The target is the HicB-like antitoxin of toxin-antitoxin system domain-containing protein, from bacteria.

Target sequence: MKYVIIIHKDSESDYGVTVPDLPGCFSAGSTLDEAIENTREAIECHLEGLLLDGESVPAPLPVEIHQLNPNYLGGTWSTIHLDFNDENFHYLISTS

Starting nanobody (VHH), numbered sequentially along the chain: DVQLVESGGGLVQPGGSLRLSCAASGFTFSDYNMGWFRQAPGKEREFIGAILVEENKKYYAISERGRFTISRDNSKNTLYLQMNSLRPEDTAVYYCAAALPPDDDDYYKGDEPYWGQGTLVTVSS

Folding the sequences together gives this model.
């Protein structure tokens, strides 16, 4: 699975990371590598919680969709690949 | 000057249909990914659907359940949203947006998307 992430850093702050497809999923780190790994763990924890509660998992959207949303200005864009077991996942977004 | 101008909104009864248009100018229309968003009163902006430059690939939010069809006409620089089986929950201001496709880099800066002023759709009996 691939999730879009947006990385922010002010000159005096840690790296902050937002996950557009998972509202409320934020992470940070003192280095870029730490921030990315903390974000991977945060996503995995969020998805495991959804599965344990029997809830639907939002389908990850490609970066091209999130770029249309002006709320994400000023960040550096990337993706995180997860090898998460998704046997009970249900995609909420159709493609054509 | 870049402009995106939505039109086609109005008052419609539940079960009715509307076709929204987004007329674009000031950029090379065929080079831009295009999408539709909406915002109901007191709610956050919601993704509806998009059409990408690459292969004209379409994405739809599952909340529309196949009721909406996005299309584009590059000869007229216009994006369309056909909305069928409208419900009161579809009442919102509808916006179109445009952005250049991202680079292939692992890390990149996104350009600011262009946005229209919106068109109001009211679904009420």
């Amino acid at each position: 699975m691939k999730y879009v992430i947006i990385i922010h850093k002010d000159s005096e702050s840690d790296y902050g990371v937002t996950v557009p497809d998972l509202p409320g999923c934020f992470s940070a780190g003192s280095t870029l590598d730490e921030a990315i790994e903390n974000t991977r763990e945060a996503i995995e924890c969020h998805l495991e919680g959804l599965l344990l509660d029997g809830e639907s998992v939002p389908a990850p959207l490609p970066v091209e969709i999130h770029q249309l949303n002006p709320n994400y200005l000023g960040g550096t864009w990337s993706t995180i690949h997860l090898d998460f077991n998704d046997e009970n996942f249900h995609y909420l977004i159709s493609t054509s | 000057d870049v402009q995106l101008v939505e039109s086609g909104g109005g008052l419609v009864q539940p079960g009715g249909s509307l076709r929204l248009s987004c007329a674009a100018s000031g950029f090379t229309f065929s080079d831009y990914n295009m999408g539709w968003f909406r915002q109901a009163p007191g709610k956050e902006r919601e993704f509806i659907g998009a059409i990408l430059v690459e292969e004209n690939k379409k994405y739809y939010a599952i909340s529309e359940r196949g009721r909406f069809t996005i299309s584009r006409d590059n000869s007229k620089n216009t994006l369309y949203l056909q909305m069928n089986s409208l419900r009161p929950e579809d009442t919102a201001v509808y916006y179109c947006a445009a952005a250049l496709p991202p680079d292939d880099d692992d890390y990149y800066k996104g350009d600011e998307p262009y946005w229209g002023q919106g068109t109001l759709v009211t679904v009420s009996s």

All structures and effects on binding described here are computed predictions, not measurements.

The first design, D111P in CDR3, is predicted to be tolerated, finishing about level with the starting nanobody, which remains the parent sequence. Aspartate and proline both only graze target Q67, so there is probably little to lose here. Elsewhere, binder N33 and R45 gain contacts with target E64 and P70 respectively, while binder Y108 loses target V63.

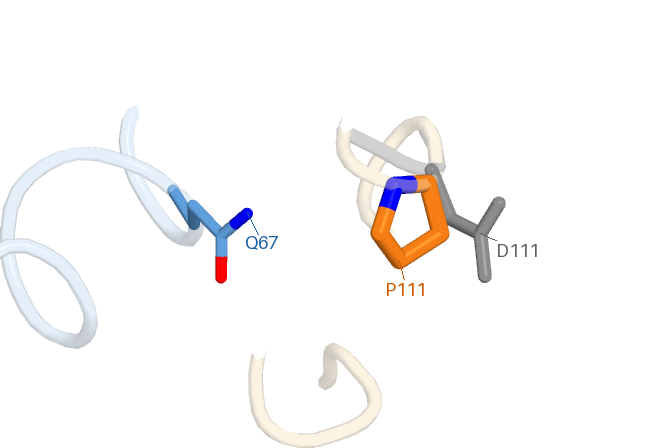
D111P beside target Q67, with the old side chain in gray, the new one in orange and the target in blue. Throughout, dashed lines are the polar contacts of just the one model drawn; only those that persist from model to model count as bonds in the text.

D111Y/E112L comes out behind in the prediction. In the parent sequence, D111 brushes target Q67 and E112 rests against target L73. Leucine might seem a natural partner for L73, but the variant cannot be placed reliably on the target, so its contacts do not explain the loss.

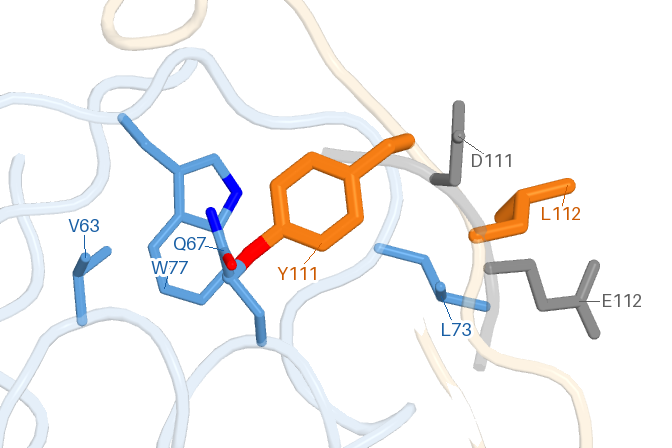
D111Y/E112L with target V63, Q67, L73 and W77.

N33D/E112R is a far poorer predicted binder, with no dependable bound structure. Binder N33, in CDR1, lies at the fringe of target E64 and L68, where an aspartate could be repelled by the glutamate. The arginine reverses the charge of a side chain that leans on target L73. Either edit could be responsible.

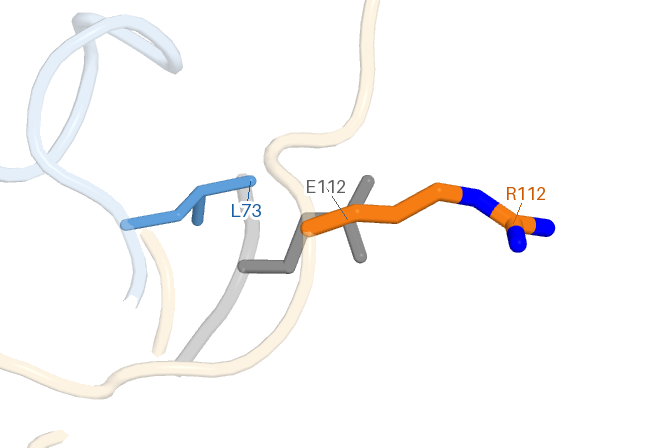
E112R near target L73, with the variant laid onto the pose of the parent sequence.

Y108M/P113L is predicted to be damaging. Binder Y108 lies against target V63 and W77 and forms a backbone hydrogen bond with W77, while binder P113 covers target L68 and P70. The new contacts are uncertain. Both replacements are hydrophobic, which suggests that the flat aromatic ring, the rigid proline or both supply something a flexible greasy chain does not.

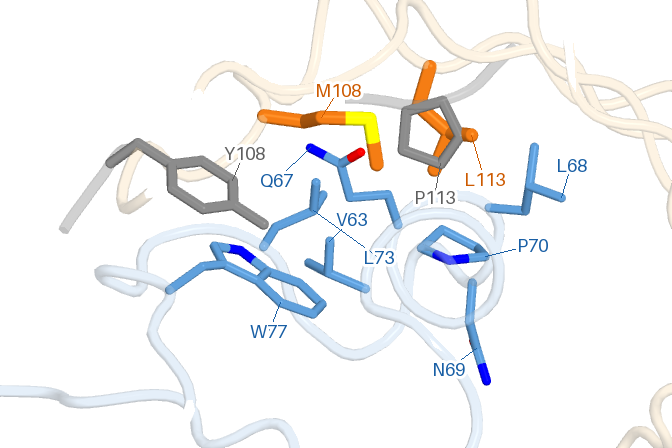
Y108M/P113L overlaid on the pose of the parent sequence, with target V63, Q67, L68, P70, L73 and W77.

With L100M/P102T, the design falls behind the parent sequence in the prediction. Binder L100 hardly reaches target Q67, whereas P102 sits against V63, E64 and Q67 on a target helix. Threonine would put a polar hydroxyl there and free the CDR3 backbone from proline's constraint. That is a plausible cost, although the variant's placement is unresolved and the methionine may contribute.

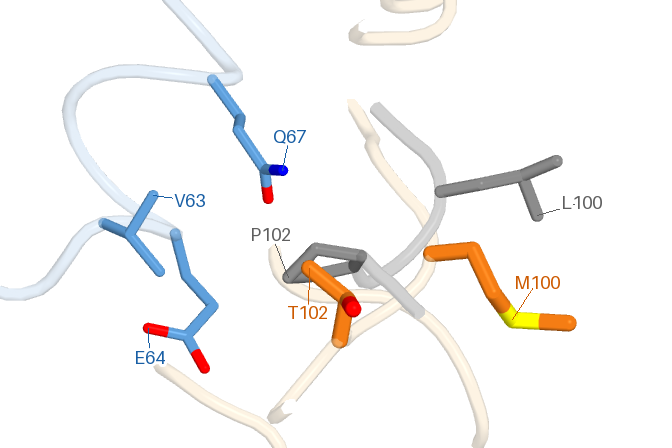
L100M/P102T beside target V63, E64 and Q67.

P102I/D106L gives a poorer predicted binder. Isoleucine keeps position 102 nonpolar but lacks the ring that meets the target helix. Binder D106 hydrogen-bonds to target S78 through its backbone, which leucine could do in principle, though without the acidic side chain. No trustworthy complex emerges to show whether either interaction survives.

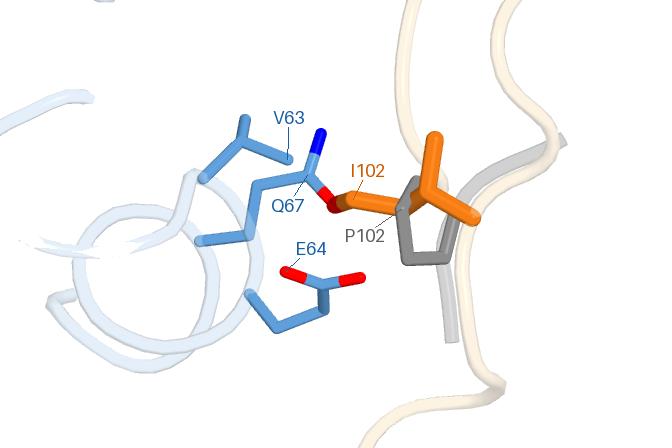
P102I with target V63, E64 and Q67.

K58S/P102H comes out behind in the prediction. Binder K58, in CDR2, pairs backbone to backbone with target S96, a bond that does not itself require lysine. Histidine puts a larger, more polar ring where binder P102 meets the target helix. The new arrangement is uncertain, but losses with three different replacements hint that proline suits this site, even though each comes with a second edit.

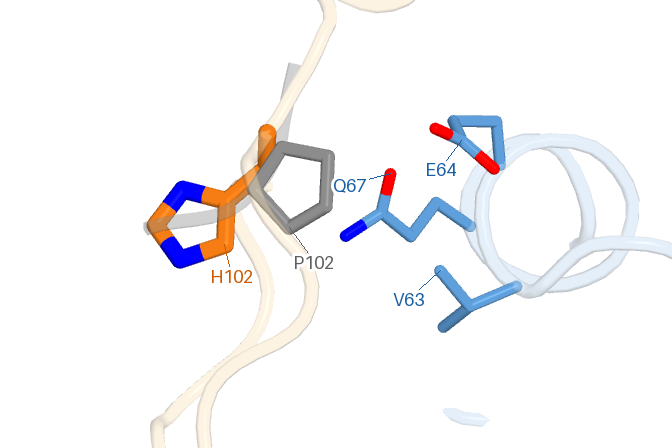
P102H alongside target V63, E64 and Q67.

N33W/Y107W is predicted to be severely damaging. Binder Y107 nestles among target I7, I36, T76 and S78, while binder N33 only skirts target E64 and L68. Tryptophan adds bulk in both places and may crowd either one, although the variant's position is too doubtful to identify a clash.

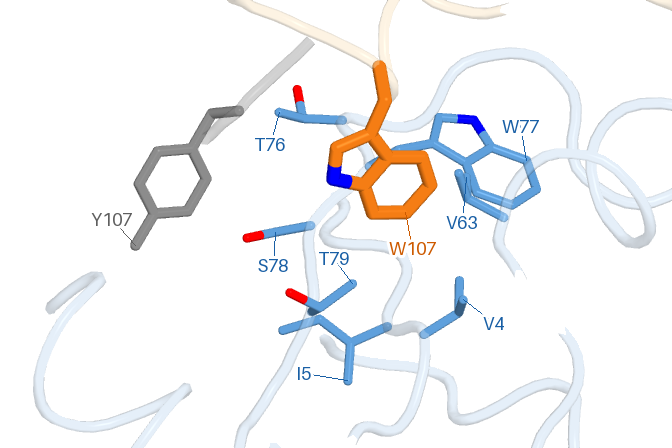
Y107W laid onto the pose of the parent sequence, with target V4, I5, V63 and T76 through T79.

For N33K/L52I, the result is a much poorer predicted binder. Binder N33 and L52 both lie by target E64, with L52 making the firmer contact. Lysine could in theory pair with that glutamate, but no reliable structure supports such a salt bridge. Its length may fit poorly, or the branching of isoleucine near the backbone may disturb the CDR2 contact.

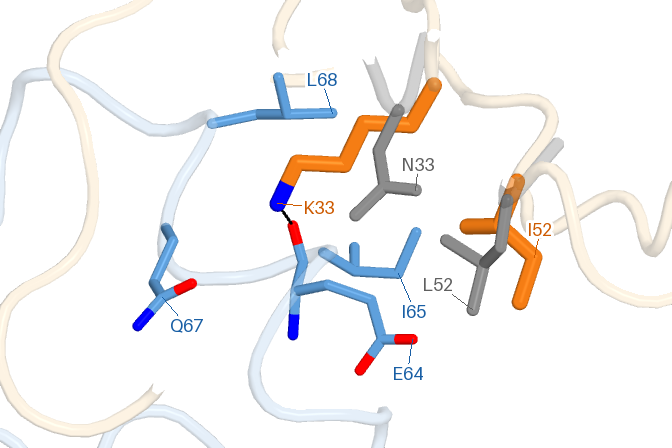
N33K/L52I with target E64, I65, Q67 and L68.

Y108M/P113H trails the parent sequence in the prediction and has no well-defined binding mode. It removes the binder's aromatic ring from target V63 and W77, and offers a polar histidine to the nonpolar target L68 and P70. Because Y108M/P113L also loses, the shared methionine could account for both results, but so could the missing proline.

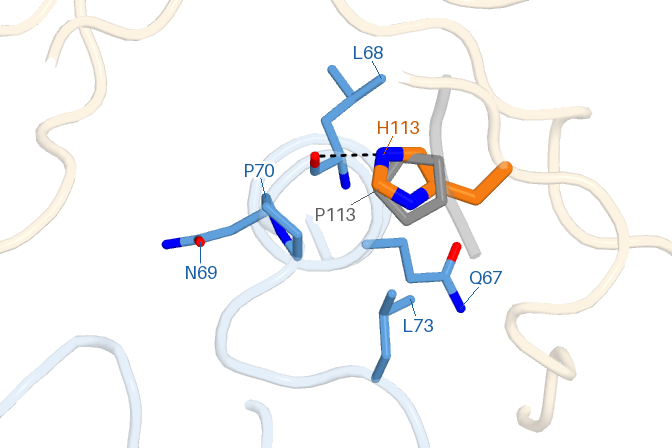
P113H among target Q67, L68, N69, P70 and L73.

G35D/A97N comes out far behind in the prediction. Binder A97 touches target L68, and binder G35 lies just at its edge. With framework F37 and P113 of CDR3, these small residues form a cradle for the leucine. The variant cannot be positioned with confidence, but lining that cradle with larger, polar groups would be expected to cost both space and hydrophobic contact.

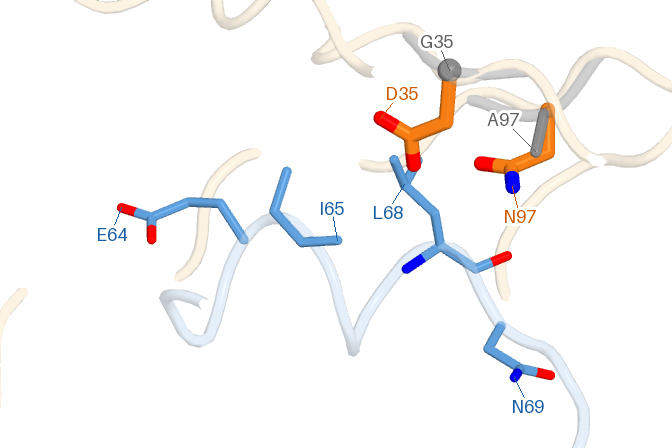
G35D/A97N superposed on the pose of the parent sequence, with target E64, I65, L68 and N69.

Y107W/Y108A is a poorer predicted binder. The two tyrosines of the parent sequence together cover the target strand from T76 to S78. This design enlarges the first and cuts the second to a methyl group, too short to replace a ring against target W77. Either change could loosen the fit, and the new contacts remain undetermined.

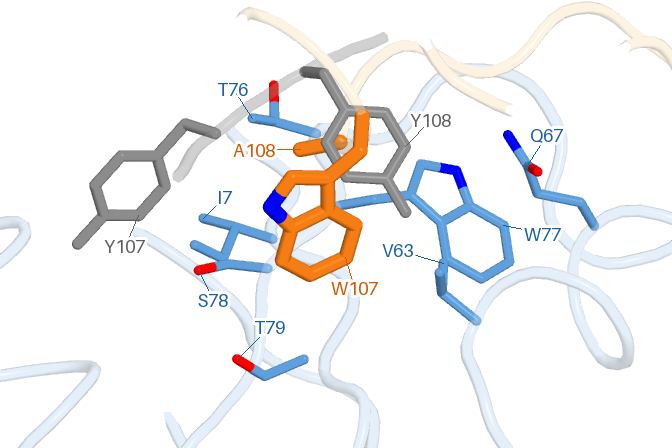
Y107W/Y108A laid onto the pose of the parent sequence, with target I7, V63, Q67 and T76 through T79.

Y59N/P102D is predicted to be highly damaging. Binder Y59 spreads over target P62, I65 and T95, a surface that the small, polar asparagine could hardly cover. Aspartate at 102 gives up the proline ring and would bring a negative charge close to target E64. Both are reasonable causes, inferred from the old contacts because the variant has no credible placement.

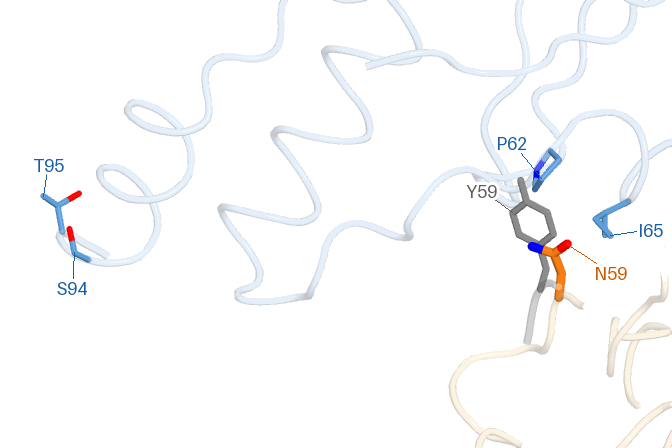
Y59N with target P62, I65, S94 and T95.

A98L/Y108W ends up behind in the prediction, so the parent sequence is still the starting nanobody. Binder A98 has only marginal contact with target L68, and there may be no room for leucine at the base of CDR3. Tryptophan keeps position 108 aromatic but presents a wider ring to target V63 and W77. The modelled complex is too uncertain to separate these possibilities.

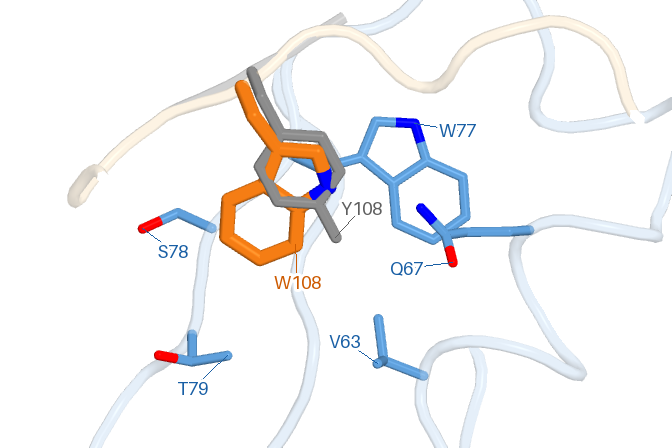
Y108W beside target V63, Q67, W77, S78 and T79.

D106E/D111P comes out ahead in the prediction and becomes the parent sequence. E106 keeps the backbone hydrogen bond to target S78, and P111 settles against target Q67 and W77, where aspartate only skimmed Q67. Binder G110 gains a backbone hydrogen bond with target G75. Binder P113 trades target P70 for L73, while binder Y108 and E112 lose target V63 and L73 respectively. CDR3 thus appears to reseat along the target strand. Since D111P alone makes no clear difference, the gain seems to need D106E, either by itself or together with the proline.

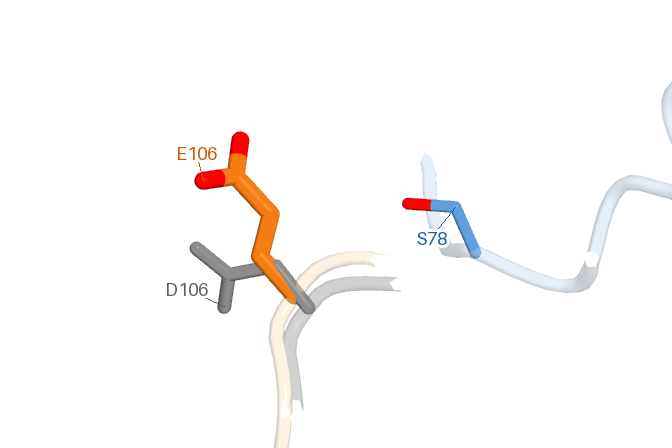
D106E next to target S78.

Y107T/Y108F is predicted to be damaging and is not kept. Binder Y107 contacts target I7, L32, T76 and S78 in the new parent sequence, whereas threonine makes only a hydrogen bond to S78. F108 retains both the ring contact and the backbone bond with target W77 and also meets Q67, while binder P102 loses target V63. The lost hydrophobic cover at 107 looks the likelier cause, though the edits are not tested separately.

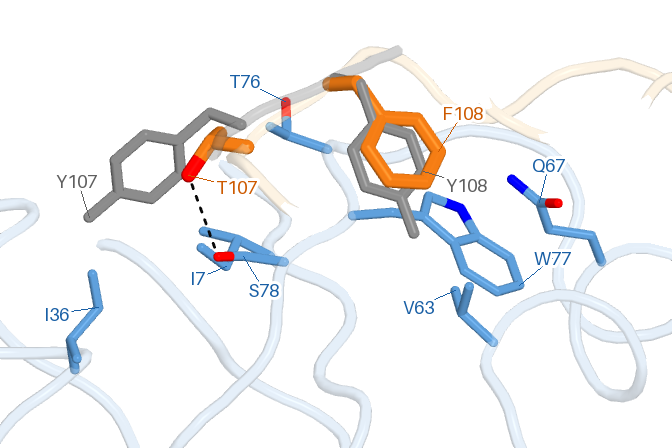
Y107T/Y108F with target I7, I36, V63, Q67, T76, W77 and S78.

K57T, in CDR2, yields a better predicted binder and is carried forward. Neither lysine nor threonine makes a lasting contact with the target, so direct interactions do not explain the gain. Nearby, binder Y60 picks up a contact with target S96, which may reflect a small shift in how this stretch lies along the target's C-terminal tail.

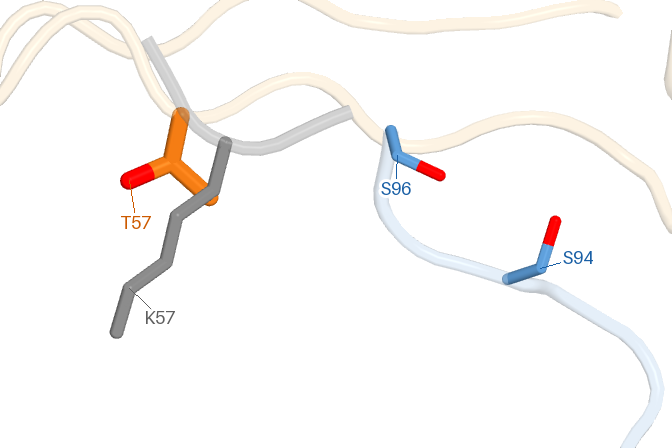
K57T with target S94 and S96.

D103P/Y107F is predicted to be advantageous, and both edits join the parent sequence. F107 keeps the tyrosine's contacts with target I7, L32, T76 and S78 and adds I36, as might be expected if a ring without a hydroxyl better suits this largely hydrophobic patch. Position 103 stays clear of the target before and after, but proline could stiffen CDR3, so the credit cannot go to either edit alone. Binder Y108 also gains a hydrogen bond to target Q67, binder I62 exchanges target Y91 for S94, and binder P111 loses target W77.

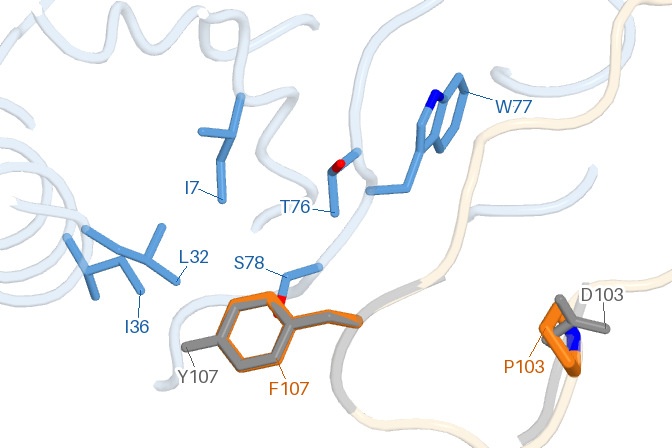
D103P/Y107F with target I7, L32, I36, T76, W77 and S78.

G35V/G110N comes out far behind in the prediction and is dropped. Valine makes fuller contact with target L68 than glycine does, and N110 lies against target Q67 and W77. However, the backbone bond from binder G110 to target G75 disappears, and framework residues F37, R45 and F47 lose target N69, P70 and I93 respectively. The added side chains may prop the surfaces apart, or asparagine may disfavor a loop shape that glycine allows.

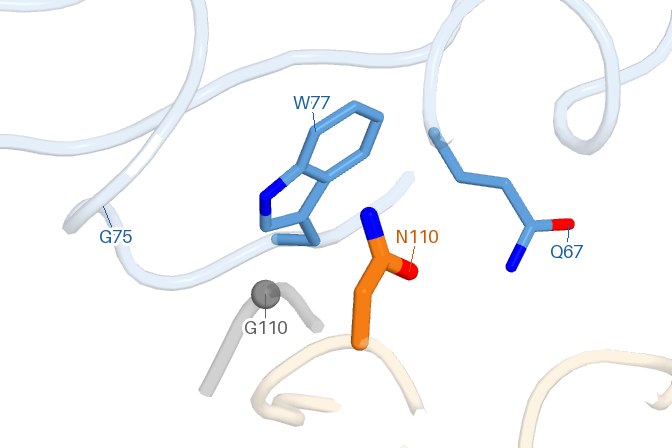
G110N beside target Q67, G75 and W77.

The best design overall carries K57T/D103P/D106E/Y107F/D111P. It is a far better predicted binder than the starting nanobody, and its interface is modelled with moderate confidence.

Final sequence: DVQLVESGGGLVQPGGSLRLSCAASGFTFSDYNMGWFRQAPGKEREFIGAILVEENTKYYAISERGRFTISRDNSKNTLYLQMNSLRPEDTAVYYCAAALPPPDDEFYKGPEPYWGQGTLVTVSS

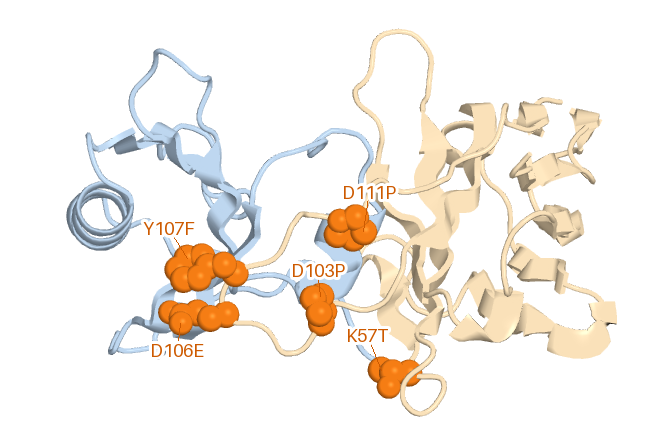
The whole final complex, with the target in pale blue, the binder in pale orange and side chains that differ from the start as orange spheres.

The predictions favor a binder whose CDR3 follows target G75 to S78, with backbone hydrogen bonds from positions 106, 108 and 110. Position 107 does best as a medium-sized aromatic, phenylalanine, against target I7, L32 and I36. Tyrosine suits 108, where it meets target W77 and hydrogen-bonds to Q67, and glycine suits 110. Glutamate at 106 together with proline at 111 is favored, as is threonine at 57, and proline at 103 accompanies the gain with F107.

Against the target helix from V63 to L68 and the loop after it, the predictions favor compact, nonpolar binder residues: P102, P113, and the small G35 and A97 that leave room for target L68. The aromatic binder Y59 spans target I65 and the C-terminal tail, while binder Y60 and I62 bond to the tail's backbone. Framework F37, R45, F47 and W115 complete the surface, though no edit tests them.

Designs fare worst in the predictions when they put charge or bulk at binder 33 or 35, or combine the loss of Y59 with an acid at 102. Those that shrink or enlarge the rings at 107 and 108, or replace P102 or P113, also fall behind. All of these losses come from paired edits, so the caution for any single position remains an inference.